User: How can a minibinder grip a surface where hydrophobic side chains and exposed backbone lie among charged residues? The target is a DUF7768 domain-containing protein from the Terrabacteria group.

Target sequence: MPDNKRTLVYICSPYSGDVAANVKAAREYCRLAVEKGYIPVAPHLLYPQFMDDNNPAERKLGMSFGNALMDRCSEVWVCGDRLSSGMEAEFDRASEKNMTIKFVTEEDRCKNYGRPRIL

Starting binder, 66 residues: MVSAEEVLKAMLGENTDGFTTLVYKNRKKLSKSTIKKLFRLLIKVKKSSSSNTEEYLEELRKILSQ

This is the structural model for those sequences.
Amino acid sequence: MPDNKRTLVYICSPYSGDVAANVKAAREYCRLAVEKGYIPVAPHLLYPQFMDDNNPAERKLGMSFGNALMDRCSEVWVCGDRLSSGMEAEFDRASEKNMTIKFVTEEDRCKNYGRPRIL
Amino acid sequence: MVSAEEVLKAMLGENTDGFTTLVYKNRKKLSKSTIKKLFRLLIKVKKSSSSNTEEYLEELRKILSQ
């Protein structure tokens, strides 16, 4: 149907460390994807709300949920100001599956996207 | 063969579309490890307020020789 023309994109960006800042950045990467006509998928904005990242079994399960969602995406966007170990694993998986991978820097995010425009 | 000069030109572009395209075109020639190192350098290049082109080219030649 016409409403499902948009491509699903997996948003790979930092989470651990300064969680508040990383969540804000991840939301802005998702907004950029929306503005570019994609459907963003960001498991690290979802699963920590109700799964305990400090419990090893739940952390492992949450990572498997992210992988399952990535498998439904056409593209992966590797975003941010660094590559964490979790991001490296996601990049490796996307590469092994021959997914389209795009790169987005923090400077790209801050320039023109993820904010209401000013006239 | 992927040249350091071509990669640096893509990294210095207005956005990352050129870099993404170059990596995609060469993905069979570039290891995952190499691509991750290239992205880390891209981040460094984009954060710099001044460009040391020769230093970046030397680093790129090391990364690409792997």

Expert: It has to cover the nonpolar patch while finding partners for the polar groups it buries. The starting binder uses helix 2, the preceding loop and helix 3. All structures and binding outcomes here are computed, with no experiment behind them. Residues are the binder's unless introduced as the target's, and each round modifies the incumbent, the best design so far.

User: Where does T20I/I35V/R40N land relative to the start?

Expert: Far below it in the predictions, with no reliable pose. Originally, T20 hydrogen-bonds to the backbone of target F103, and I35 rests against target F91 and F103. R40 bonds to the backbone of target L83 and pairs with target E88. A hydroxyl, some bulk and a charge disappear together, so the blame cannot be divided.

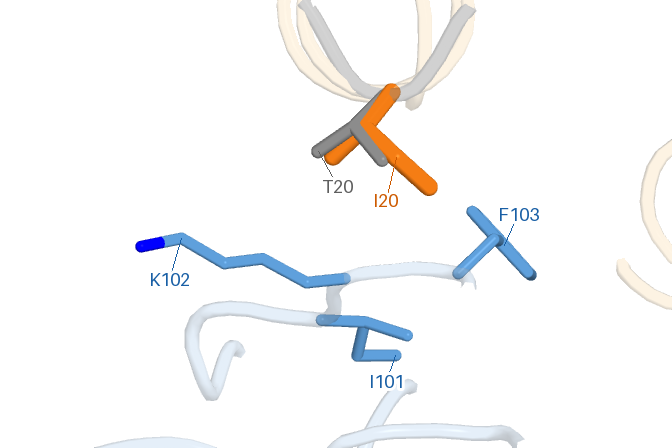
T20I, overlaid on the earlier pose near target I101, K102 and F103, with the old side chain gray, the new one orange and target residues blue. Dashes in these pictures mark polar contacts in a single prediction; the text follows the consensus of the predictions, so the two can differ.

User: Is F39M an improvement?

Expert: No, it's a predicted step backward. Methionine still meets target V78, L83 and F103, but I35 loses target F103 and K36 loses its salt bridge to target E88. The rigid ring may seat the helix better than a flexible chain.

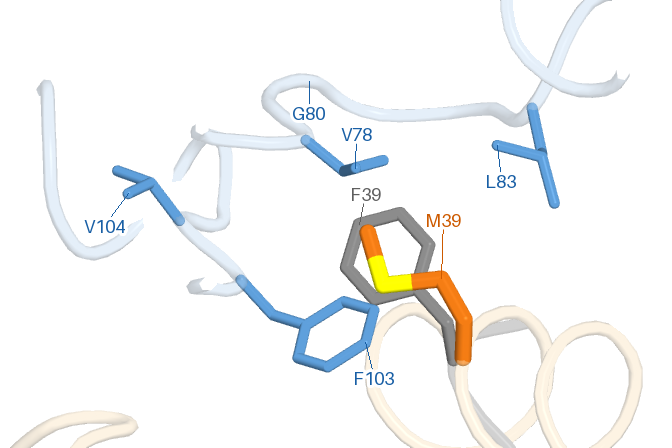
F39M among target V78, L83 and F103.

User: How would you classify K32I/I43M?

Expert: Strongly affinity-reducing, as modelled. Isoleucine keeps target F91 and S95 but gives up lysine's contact with target D92 and salt bridge to target E96. Position 43 still touches target D81 and R82. Elsewhere, K47 gains a salt bridge to target D81, while E14 loses its bond to target K111 and I35 leaves target F103. The missing charge is a plausible cause, though neither change is isolated.

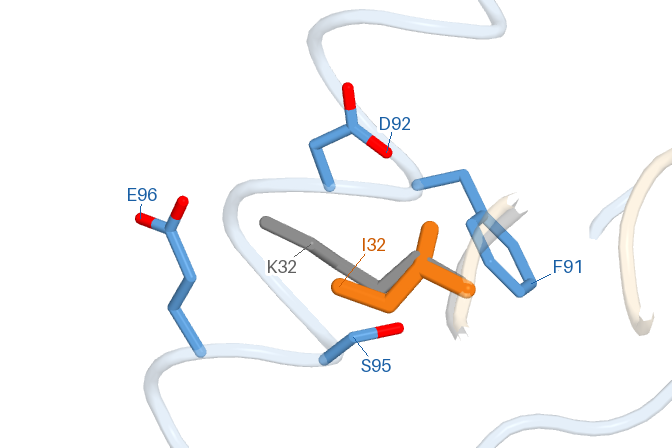
K32I beside target F91, D92, S95 and E96.

User: Which way does affinity move with E14Y/K36E?

Expert: Sharply downward in the prediction, and the placement becomes uncertain. E14 bonds to target K111 through backbone, whereas K36 forms salt bridges with target E88 and D92. Glutamate would probably repel those acids, though tyrosine may also contribute.

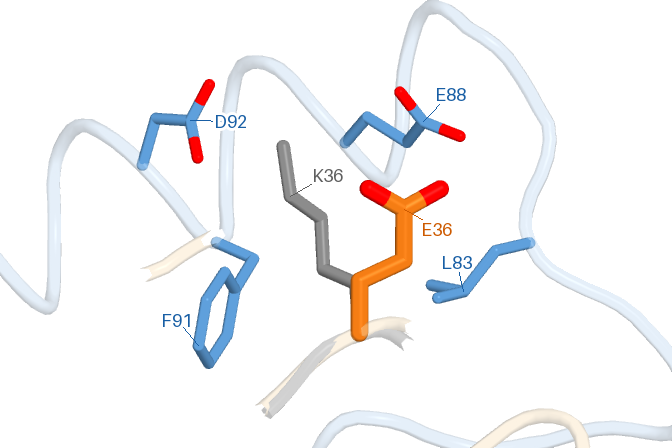
K36E, overlaid on the earlier pose near target L83, E88, F91 and D92.

User: Where does T20S land?

Expert: Above the start in predicted binding, making it the incumbent. Like threonine, serine lies against target K102 and bonds to the backbone of target F103. The contacts don't explain the gain; perhaps the hydroxyl fits more easily without a neighboring methyl.

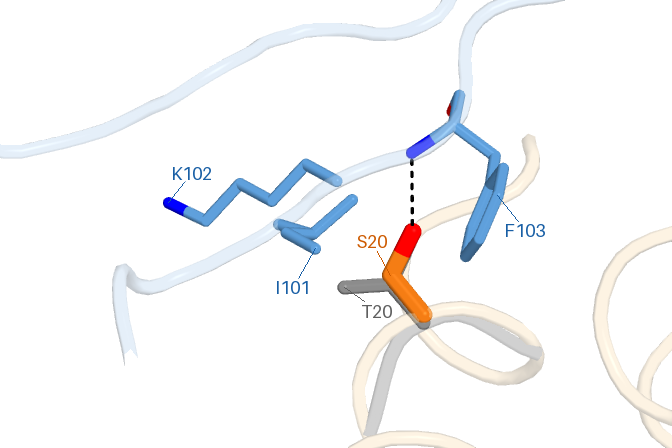
T20S beside target I101, K102 and F103.

User: Does Y24W/L60I improve on that?

Expert: Yes, it's a predicted improvement, and both changes carry forward. Tyrosine only grazes target T100, while tryptophan lies against target M99 and T100. Position 60, in helix 4, has no lasting target contact either way. The larger ring is the likelier contributor, but it isn't tested alone.

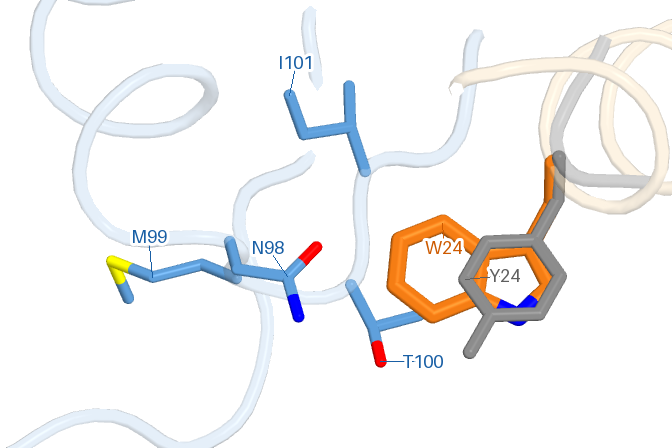
Y24W near target N98, M99, T100 and I101.

User: Is N15T enhancing, reducing or neutral?

Expert: Neutral for computed affinity, so the incumbent stays. Either loop residue merely brushes target D108. R40 loses its bond to the backbone of target L83, apparently at little cost.

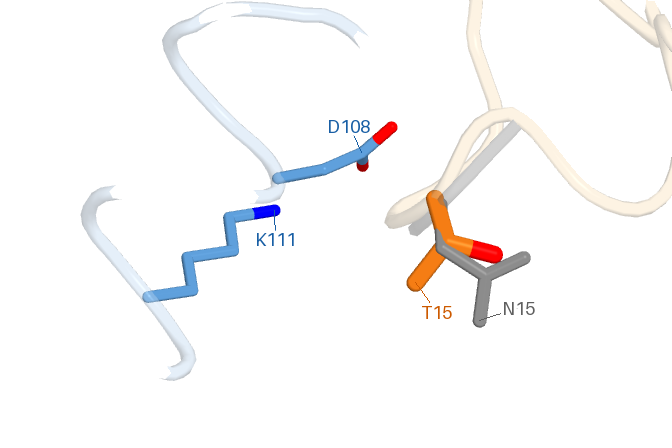
N15T near target D108 and K111.

User: Which direction does F39D/K46A take affinity?

Expert: Steeply downward, as modelled, leaving no dependable pose. In the incumbent, F39 sits among target V78, L83 and F103, and K46 reaches target E107. Burying a carboxylate in that hydrophobic patch should be costly, although shortening the lysine could add to the loss.

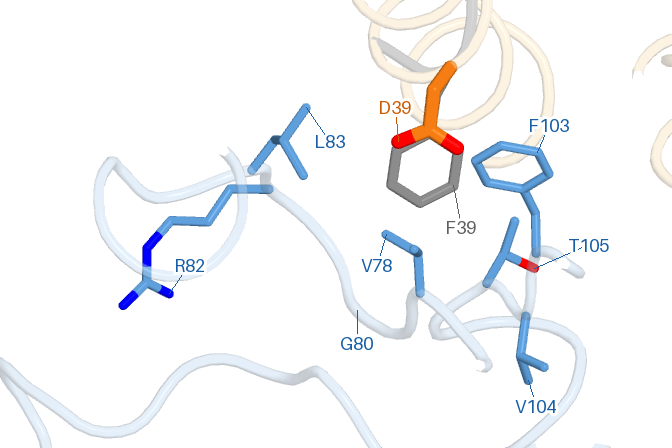
F39D, overlaid on the earlier pose among target V78, L83 and F103.

User: Where does I43Q stand against the incumbent?

Expert: Far below it in predicted binding. Isoleucine leans on target D81 and R82. Glutamine touches target D81 and T105 and bonds to the backbone of target G80, but leaves target R82. R40's bond to target L83 also goes, a loss tolerated with N15T. The new hydrogen bond may not repay stripping water from an amide and losing isoleucine's fit.

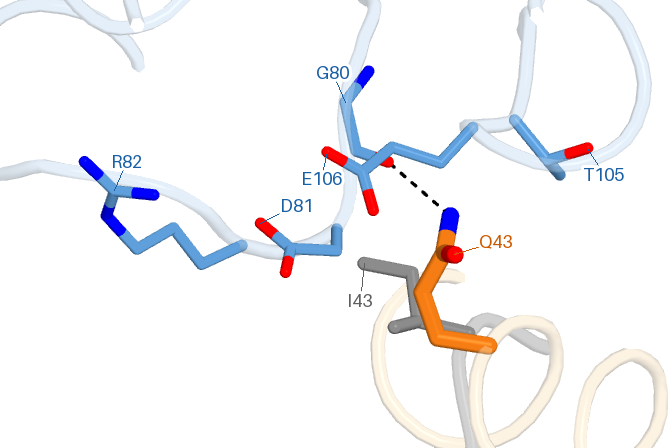
I43Q beside target G80, D81, R82 and T105.

User: Is K36N an improvement?

Expert: No, it's a large predicted step backward, without a convincing pose. Lysine lays its carbon chain along target L83, E88 and F91 and presents its charge to target E88 and D92. Short, neutral asparagine probably does neither job well.

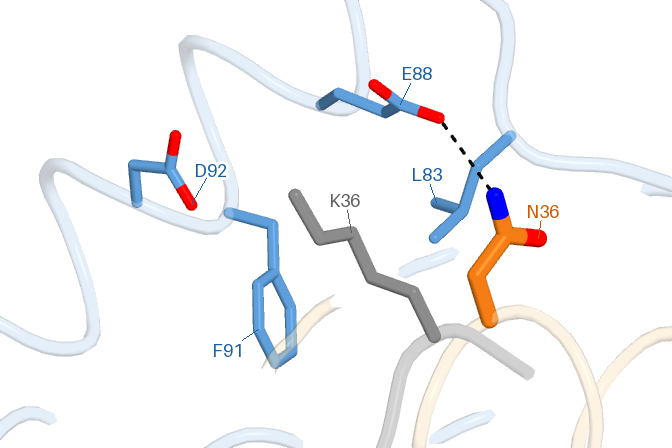
K36N near target L83, E88, F91 and D92.

User: How does K36Y classify?

Expert: Strongly affinity-reducing in the prediction. Tyrosine keeps lysine's packing partners and hydrogen-bonds to target D92 and the backbone of target E88. Meanwhile, K32 switches its salt bridge from target E96 to target D92. Neutral hydrogen bonds seem a poor substitute for a positive charge between these acids.

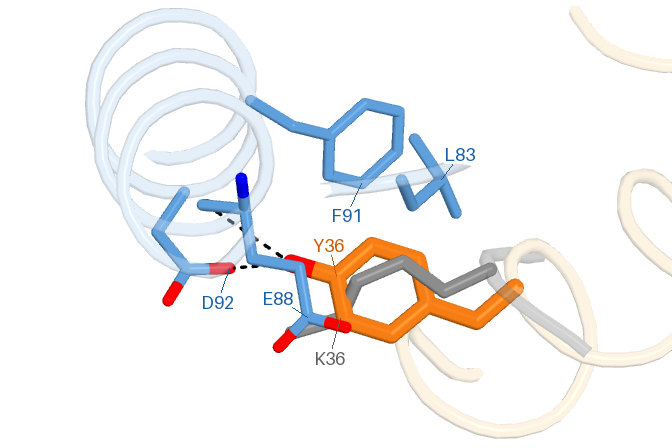
K36Y beside target L83, E88, F91 and D92.

User: Which way does affinity go with L42V?

Expert: Predicted affinity stays put, and so does the incumbent. Leucine rests on target T105, which the shorter valine hardly reaches, while T16 gains a backbone hydrogen bond to target D108. Either that packing matters little or the new bond offsets its loss.

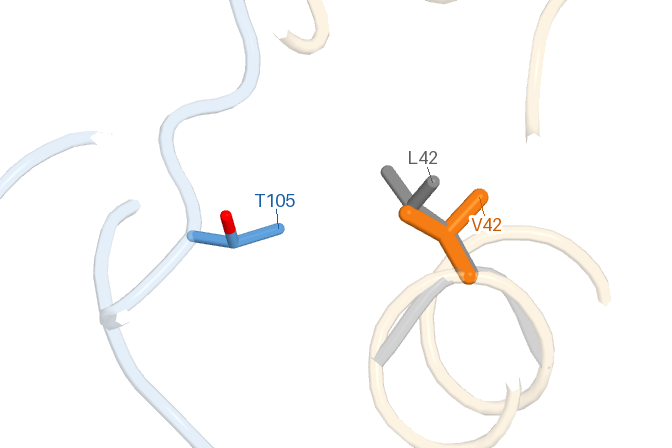
L42V next to target T105.

User: Where does E14R land?

Expert: On par in the predictions, so it isn't kept. The backbone hydrogen bond to target K111 survives the charge reversal, suggesting that this side chain matters little.

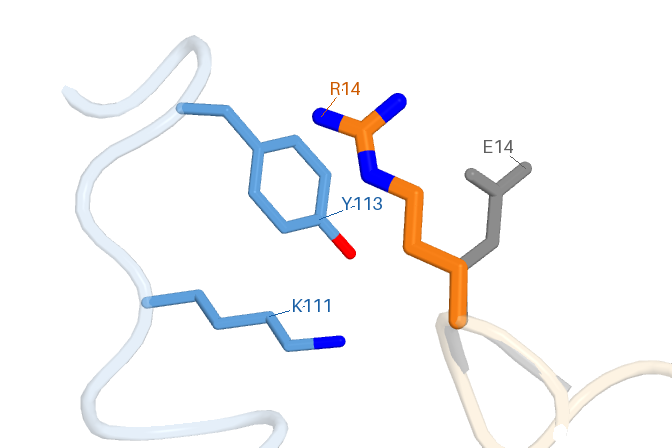
E14R near target K111 and Y113.

User: Is G13A/T16A/T21E an improvement?

Expert: Yes, a predicted improvement, and it becomes the incumbent. T16 touches target T105 and bonds to target D108 and the backbone of target F103; alanine makes only a backbone hydrogen bond to target D108. Positions 13 and 21 make no persistent target contact before or after. The contacts don't account for the gain. The loop or helix 2 may favor its bound shape more, but no single change can be credited.

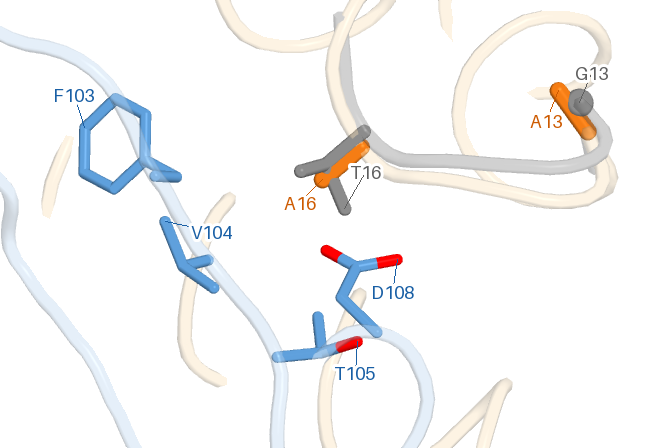
T16A and G13A with target F103, V104, T105 and D108.

User: How would you class N15Y/I35A/K46S?

Expert: Affinity-reducing, as computed, so the incumbent holds. Tyrosine settles against target D108 and K111, where asparagine only skims the former. Serine keeps lysine's contact with target E107, adds a hydrogen bond to it and touches target T105. However, position 35 keeps target F91 but loses target F103, and A16 loses its bond to target D108. Thinner hydrophobic packing may outweigh the gains at the edge.

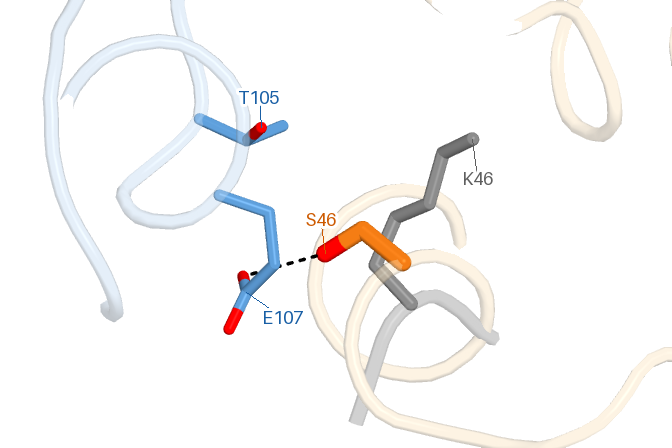
K46S beside target T105 and E107.

User: Which direction does affinity move with E14D/N15T?

Expert: Essentially nowhere in the prediction, and neither change is kept. Position 14 retains its backbone bond to target K111. Threonine grazes target D108, as asparagine does, and also target K111. These loop positions again seem tolerant.

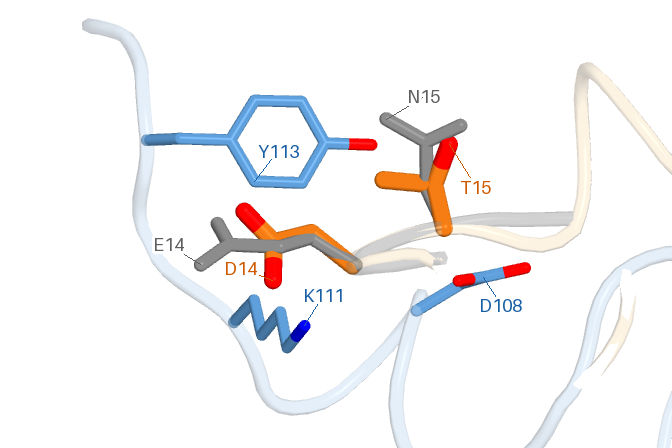
E14D and N15T near target D108, K111 and Y113.

User: Where does K36V land relative to the incumbent?

Expert: Far below it in modelled binding. Valine still touches target L83 and F91 but cannot form salt bridges with target E88 and D92. Every replacement tried here removes the positive charge, which is the simplest explanation for their shared outcome.

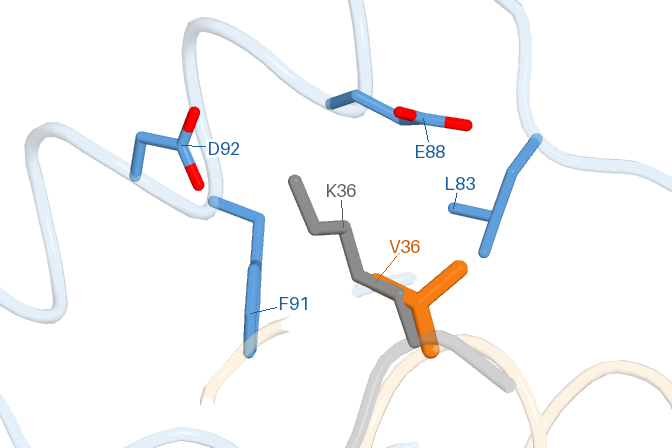
K36V among target L83, E88, F91 and D92.

User: Which design is best overall?

Expert: The one carrying G13A/T16A/T20S/T21E/Y24W/L60I. Its predicted binding is far better than the start's, and its interface is confidently modelled.

Final sequence: MVSAEEVLKAMLAENADGFSELVWKNRKKLSKSTIKKLFRLLIKVKKSSSSNTEEYLEEIRKILSQ

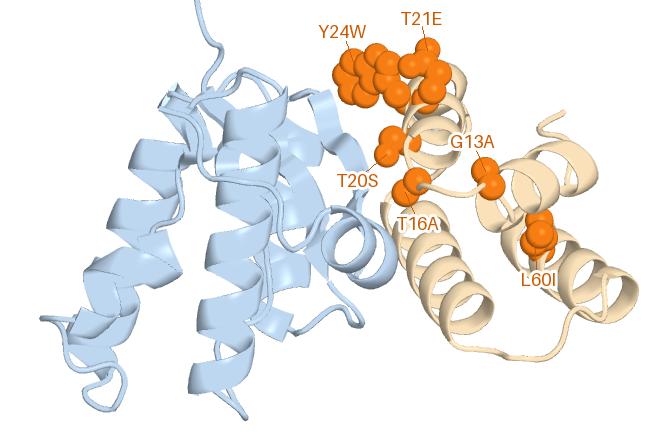
The final complex, with the target pale blue, the binder pale orange and side chains that differ from the start as orange spheres.

User: What does this target want from a binder?

Expert: The predictions favor a hydrophobic face on helix 3, flanked by positive charges. Single changes give the clearest support for lysine at 36 between target E88 and D92, phenylalanine at 39 against target V78, L83 and F103, and isoleucine at 43 beside target D81 and R82. Combined changes suggest keeping I35 against the target's aromatic rings, and K32 and R40 paired with target E96 and E88, respectively.

On helix 2, they favor a small hydroxyl side chain at 20 for the backbone of target F103, and probably a broad aromatic at 24 against target M99 and T100. In the final model, F19 and V23 also cover target F103, and D17 pairs with the target's own K36. Positions 14, 15 and 42 allow some variation.

The predictions argue against removing the charge at 36, putting polar groups at 39 or 43, or giving up salt bridges and nonpolar packing for extra hydrogen bonds.